# Side-chain swaps in a minibinder against a DUF2513 domain-containing protein

Target, a DUF2513 domain-containing protein from Pseudomonadota: MDNIDFFNRLTLTVFENLYSSFPTPVDVDVKKLAMDVIPQDAELDETWNSLQAAEDAIDFLAQEGFLTHKGTYLEGGTYMQARLTLKGLAILGSPASLDEKRTLIDGIRSALSGGAKGVGSELVKQLTQKAFAAAVAAGPALIAQLTK

Starting binder: NDELEKAALRLLAFVLKLDDEEAKEFLEKFNIFKAFVRRRLEELEEEEERDGDDDDDEELERLERQFRYMHEVFFVAKFKLERRIARKERERER

Predicted structure:
Amino acid sequence: MDNIDFFNRLTLTVFENLYSSFPTPVDVDVKKLAMDVIPQDAELDETWNSLQAAEDAIDFLAQEGFLTHKGTYLEGGTYMQARLTLKGLAILGSPASLDEKRTLIDGIRSALSGGAKGVGSELVKQLTQKAFAAAVAAGPALIAQLTK
Amino acid sequence: NDELEKAALRLLAFVLKLDDEEAKEFLEKFNIFKAFVRRRLEELEEEEERDGDDDDDEELERLERQFRYMHEVFFVAKFKLERRIARKERERER
């Protein structure tokens, strides 16, 4: 599986999970989510490497301000008390496109209804790119407000 | 390090070649060994906090990596074994 495609599928799954529980923090088992994302016939090396990639993905999402958590256990892979930030919540609740009837999270939920593995790569890419584009656009507005 | 990861992957491949009953038995025993390593990690973390000895840092890091790889072997093997067993049960019901 392509590394960006893996990242995109995992990201959307994490977002949906945290949006559904908001505002209650929940534990997120990213190693289990990684197993739901990779092909069933994946070789052992791909399976093994996906576990580290999943931890790297959630670390990236936390670093970029989409979610917070209180760390992991000695076993790793389970992130305690994860929750969307205000930034993450606002982005997922924003309009997905020029179609103002649906939010981005509505599109994500619809796409994931048959599981993260079964979604087409283009739809996964489009949804993830919209979330990150919204995050980039929000930064300039905040900076402009702070400098007034 | 690279050698510890290679050993973990070889062990994973070995476990998954076992039949279902042998794999279950292996994983049960392996989980006991994993718990022993976890307990040793907890002991070393407590000793380091009291003493602050740098020699304990090297052993702690080695055991942490060992424990993480042992847990990953257990996790992947258990997951794939459970799916293998479930697939066989679906085939019998047909």

All structures and outcomes here were computed, and no binding was measured.

## Step 1: L9R

Swapping binder L9, in helix 1, for arginine was predicted to be damaging. Leucine had packed against target W48. Arginine kept that contact and added a salt bridge to target D45 and a hydrogen bond to target N49, so the contacts did not explain the drop. The starting design remained the parent sequence.

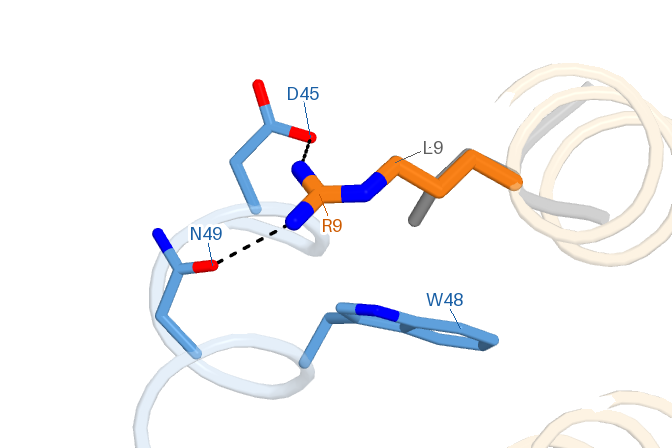
L9R beside target D45, W48 and N49, with the old side chain gray, the new one orange and target residues blue. Throughout, dashed lines are the polar contacts of just the one model drawn; only those that persist from model to model count as bonds in the text.

## Step 2: Y69P

Y69P scored far below the parent sequence. Tyrosine had rested on target W48 from helix 3, and the variant could not be docked with confidence. Proline lacks both the aromatic ring and the backbone NH that a helix needs, so it probably disturbed packing and fold together.

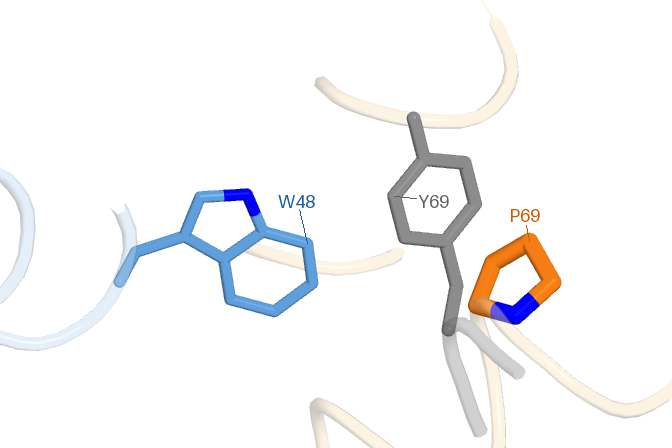
Y69P with target W48.

## Step 3: R38E and K80R

Together, R38E and K80R were predicted to be severely damaging, and left no reliable bound model. Binder R38, in helix 2, had touched target L74 and formed a salt bridge with target E75, while binder K80, in helix 3, lay against target L44 and T47. Glutamate might have repelled E75, but neither swap was tested alone.

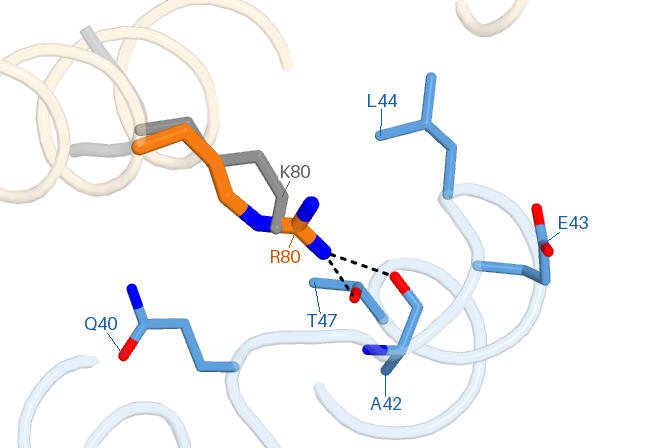
K80R near target Q40, A42, E43, L44 and T47.

## Step 4: R38H

Histidine at binder position 38 scored far below arginine. The salt bridge to target E75 disappeared, and the ring only grazed target L74. Shorter and mostly uncharged, histidine apparently could not supply the positive charge that suited this acidic loop.

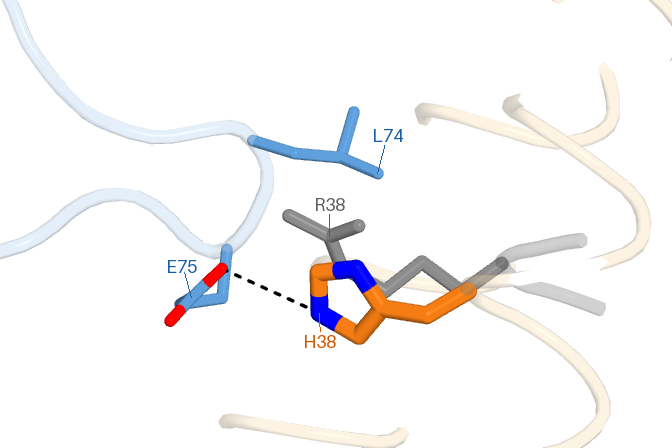
R38H with target L74 and E75.

## Step 5: F67M

F67M, in helix 3, was predicted to be damaging. Phenylalanine had covered target L74 and E75, whereas methionine only brushed E75, suggesting that a flexible chain replaced the broad ring poorly. Binder E72 also lost its salt bridge to target K31, while binder H71 reached K31 and binder K80 gained a hydrogen bond to target T47.

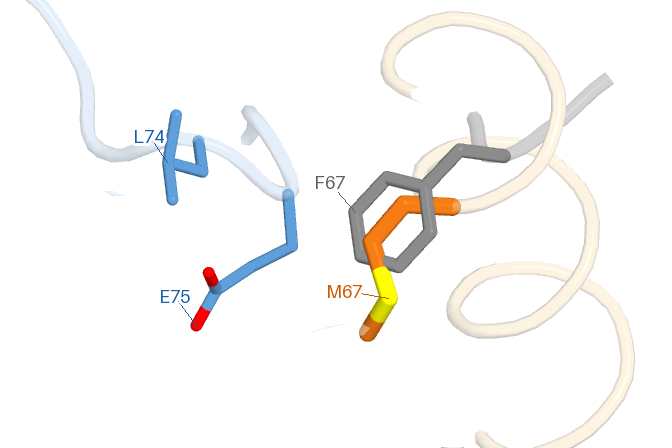
F67M against target L74 and E75.

## Step 6: L16P

With L16P, the design scored far below the parent sequence. Leucine had made a hydrophobic contact from helix 1 to target L44, and the variant's placement was uncertain. Proline likely removed that packing and distorted the helix.

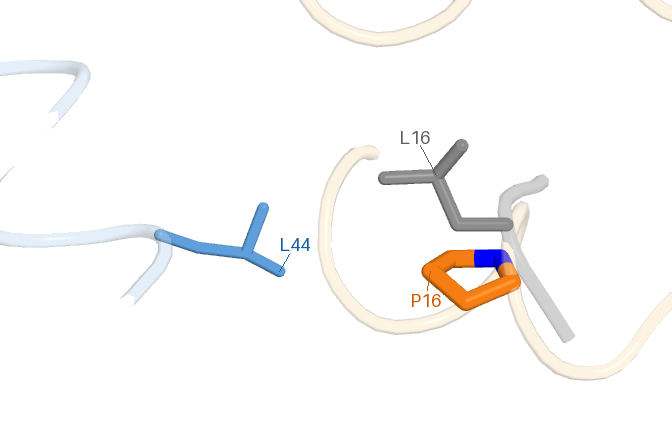
L16P next to target L44.

## Step 7: E5I and R83T

The pair E5I and R83T was predicted to be highly damaging, with no trustworthy complex emerging. Binder E5 had packed on and hydrogen-bonded to target W48, a bond isoleucine's side chain cannot make. Binder R83 had touched target Q40 and sat near the like charge of target K117. Any relief from removing that charge did not rescue the pair, and the blame could not be divided.

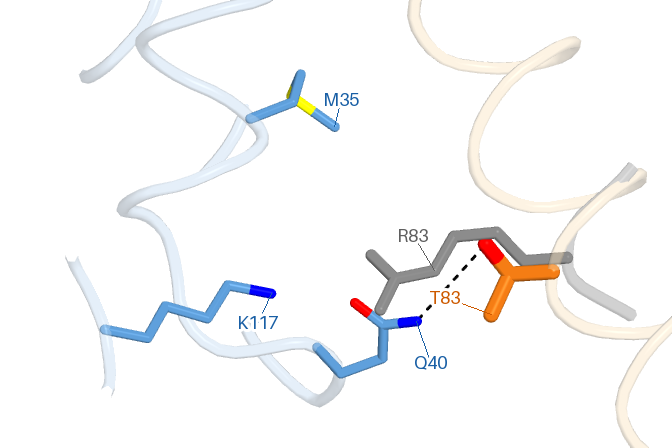
R83T with target M35, Q40 and K117.

## Step 8: L12I and E42A

L12I with E42A scored far below the parent sequence and had no convincing bound arrangement. Binder L12 had spanned target L44 and W48, while binder E42 only skimmed target L74. Isoleucine branches closer to the backbone and may have fitted poorly, though E42A could also have contributed.

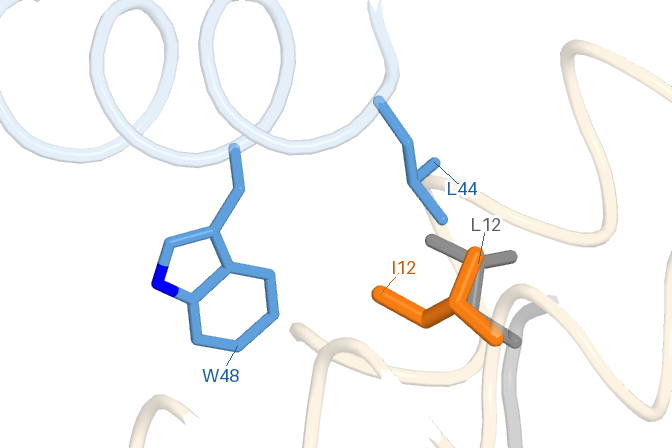
L12I beside target L44 and W48.

## Step 9: H71N

H71N, in helix 3, was predicted to be advantageous and became the parent sequence. Asparagine packed against target E75 just as histidine had. Binder R38 added packing on E75, binder K80 gained a hydrogen bond to target T47, and binder E72 lost its salt bridge to target K31. The smaller residue may have let its neighbors settle, but the last two changes had also accompanied F67M, so they could not explain the gain alone.

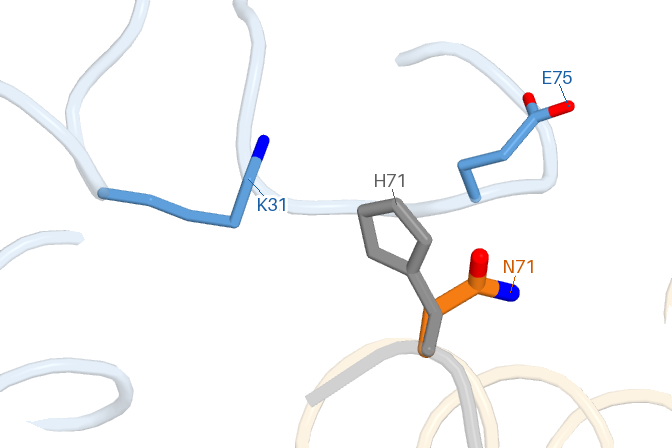
H71N with target K31 and E75.

## Step 10: E72Q and K80F

E72Q and K80F together scored above the parent sequence, and both were carried forward. Binder E72 had sat close to the like charge of target E55. Neutral glutamine removed that pairing, kept the packing on target W48 and L51, and hydrogen-bonded to the W48 backbone.

Binder F80 gave up lysine's hydrogen bonds to target A42 and T47 but packed across target E43, L44 and T47. Binder R68 gained a hydrogen bond to target T72, and binder R83 traded packing on target Q40 for a bond to the A42 backbone. Charge relief and broader packing were both plausible causes, and neither was isolated.

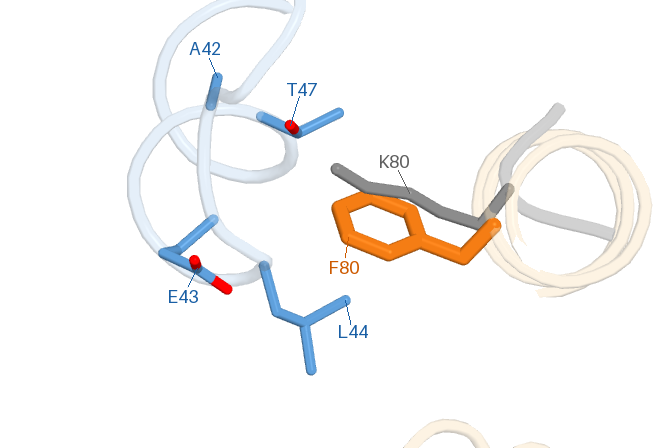
K80F against target A42, E43, L44 and T47.

## Step 11: F67V

Valine at binder position 67 was predicted to be strongly damaging. It still touched target E75 but lost phenylalanine's contact with target L74. Binder F75 also left target M35 and L51 for K32, suggesting that the interface had shifted. New contacts from binder E42 to target L74 and binder Q72 to target K31 did not compensate.

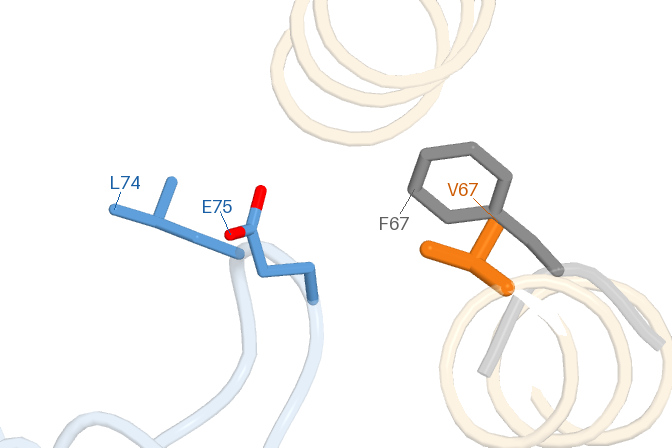
F67V with target L74 and E75.

## Step 12: L9R and E61Q

L9R combined with E61Q scored about level with the parent sequence, which was kept. Binder R9 again retained leucine's packing on target W48 and added bonds to target D45 and N49. Binder position 61 made no lasting target contact as either glutamate or glutamine.

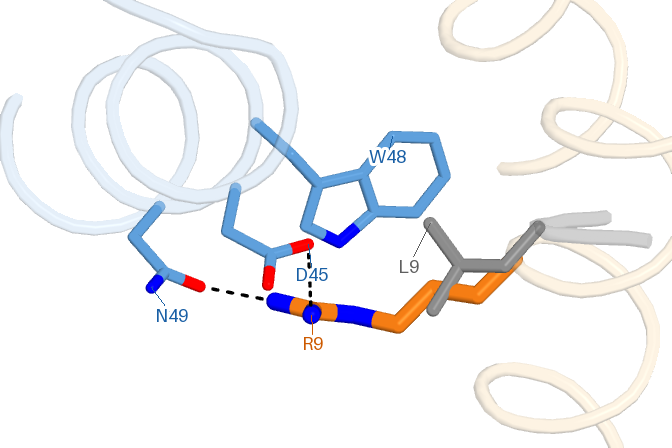
L9R near target D45, W48 and N49.

## Step 13: L9R

On its own, L9R was now predicted to be tolerated, though it was not adopted. The contacts with target D45, W48 and N49 recurred, so E61Q had not been needed to offset a penalty. The swap's cost seemed to depend on the surrounding sequence, and its extra polar bonds never brought a net gain.

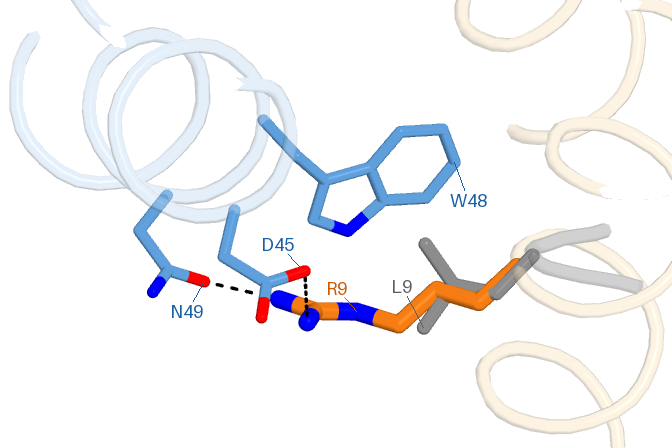
L9R alongside target D45, W48 and N49.

## Step 14: V73P and R83Y

V73P plus R83Y scored far below the parent sequence, without a dependable binding position. Binder V73 had packed on target W48, and binder R83 had hydrogen-bonded to the target backbone at Q40 and A42. Proline within helix 3 was the likelier culprit, but losing arginine's bonds may also have mattered.

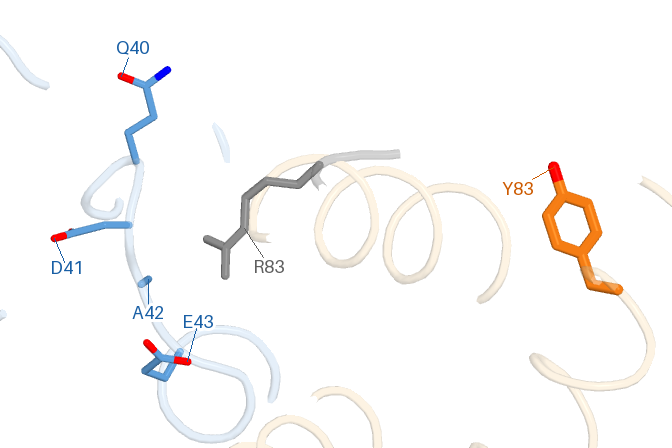
R83Y, with the variant laid onto the earlier design's pose, near target Q40, D41, A42 and E43.

## Step 15: R38K

R38K was predicted to be tolerated, and the parent sequence kept its arginine. Lysine preserved both the packing on target L74 and E75 and the salt bridge to E75. Set beside the histidine result, this suggested that length and positive charge mattered more than arginine's particular head group.

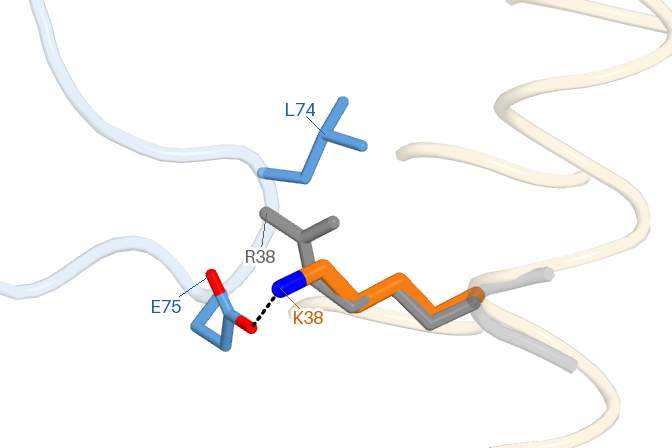
R38K with target L74 and E75.

## Step 16: R38G and F67A

The double swap R38G and F67A scored far below the parent sequence. Both binder positions lost target L74. Glycine had no salt bridge and hardly met target E75, although alanine still packed there. Binder L41, E45 and R68 picked up contacts with L74, while binder L16 left target L44. Removing two large side chains probably let the binder slip.

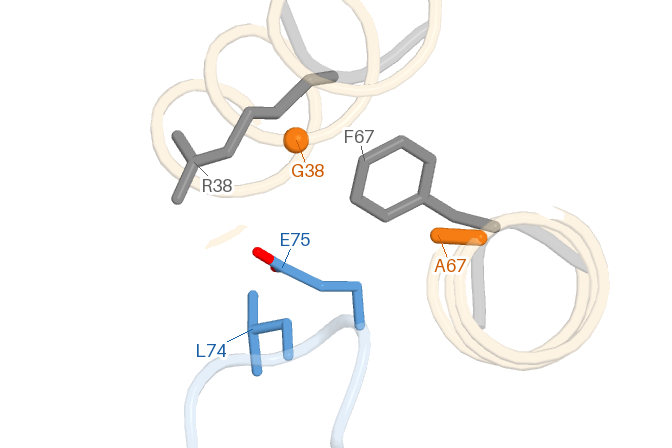
F67A and R38G beside target L74 and E75.

## Step 17: R68F and F80Y

R68F with F80Y was predicted to be damaging. Binder F68 kept arginine's contact with target G76 but lost the hydrogen bond to target T72 and lay against acidic target E55. Binder Y80 gave up packing on target E43 and bonded to target T47 and the A42 backbone, while binder R83 lost its own bond to A42. Either swap could have caused the drop.

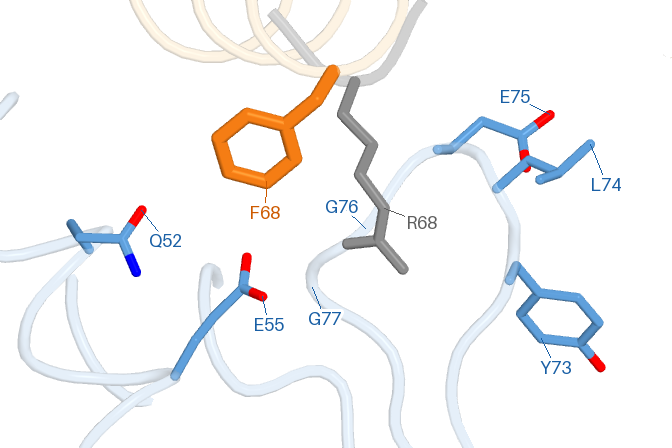
R68F among target Q52, E55, Y73, L74, E75, G76 and G77.

## Step 18: F75S

F75S, in helix 3, scored below the parent sequence. Phenylalanine had packed against target K31, M35 and L51, all of which serine scarcely reached. A small polar residue likely left this largely hydrophobic patch uncovered, despite a new contact between binder F79 and target T47.

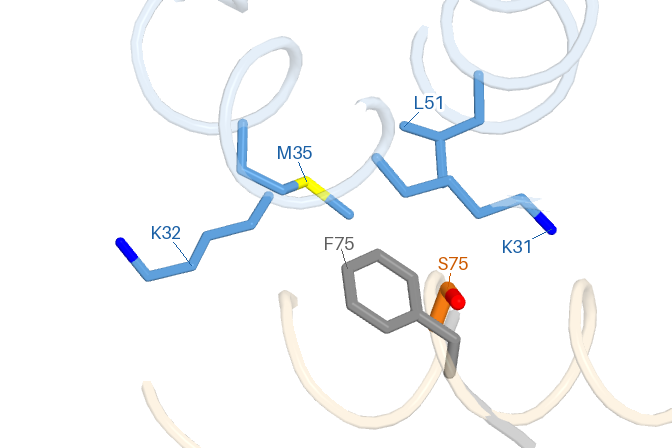
F75S with target K31, K32, M35 and L51.

## The resulting design

The best design carried H71N, E72Q and K80F. It scored far above the start and had a confidently predicted interface.

Final binder: NDELEKAALRLLAFVLKLDDEEAKEFLEKFNIFKAFVRRRLEELEEEEERDGDDDDDEELERLERQFRYMNQVFFVAKFFLERRIARKERERER

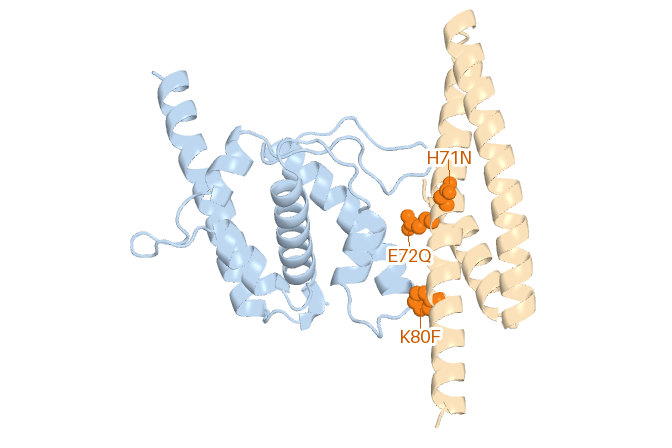
The whole final complex, with the target pale blue, the binder pale orange and side chains that differ from the start as orange spheres.

## What the predictions favor

The predictions favor a mostly hydrophobic surface around target W48 and L44, built from binder A8, L9, L12, L16, Y69 and V73, with binder E5 hydrogen-bonding to W48. At the target's L74 and E75 loop, they favor a long positive side chain at binder 38, phenylalanine at 67 and asparagine over histidine at 71.

Further along helix 3, binder F75 and F79 cover target M35, and binder V76 meets target T47. Neutral Q72 and aromatic F80 are favored as a pair. Binder R68 and R83 supply hydrogen bonds at the edges, though their individual worth was not isolated.

The changes to avoid are prolines within the helices, smaller residues at binder 67 or 75, and loss of the positive charge at binder 38. Extra polar bonds alone did not guarantee better predicted binding.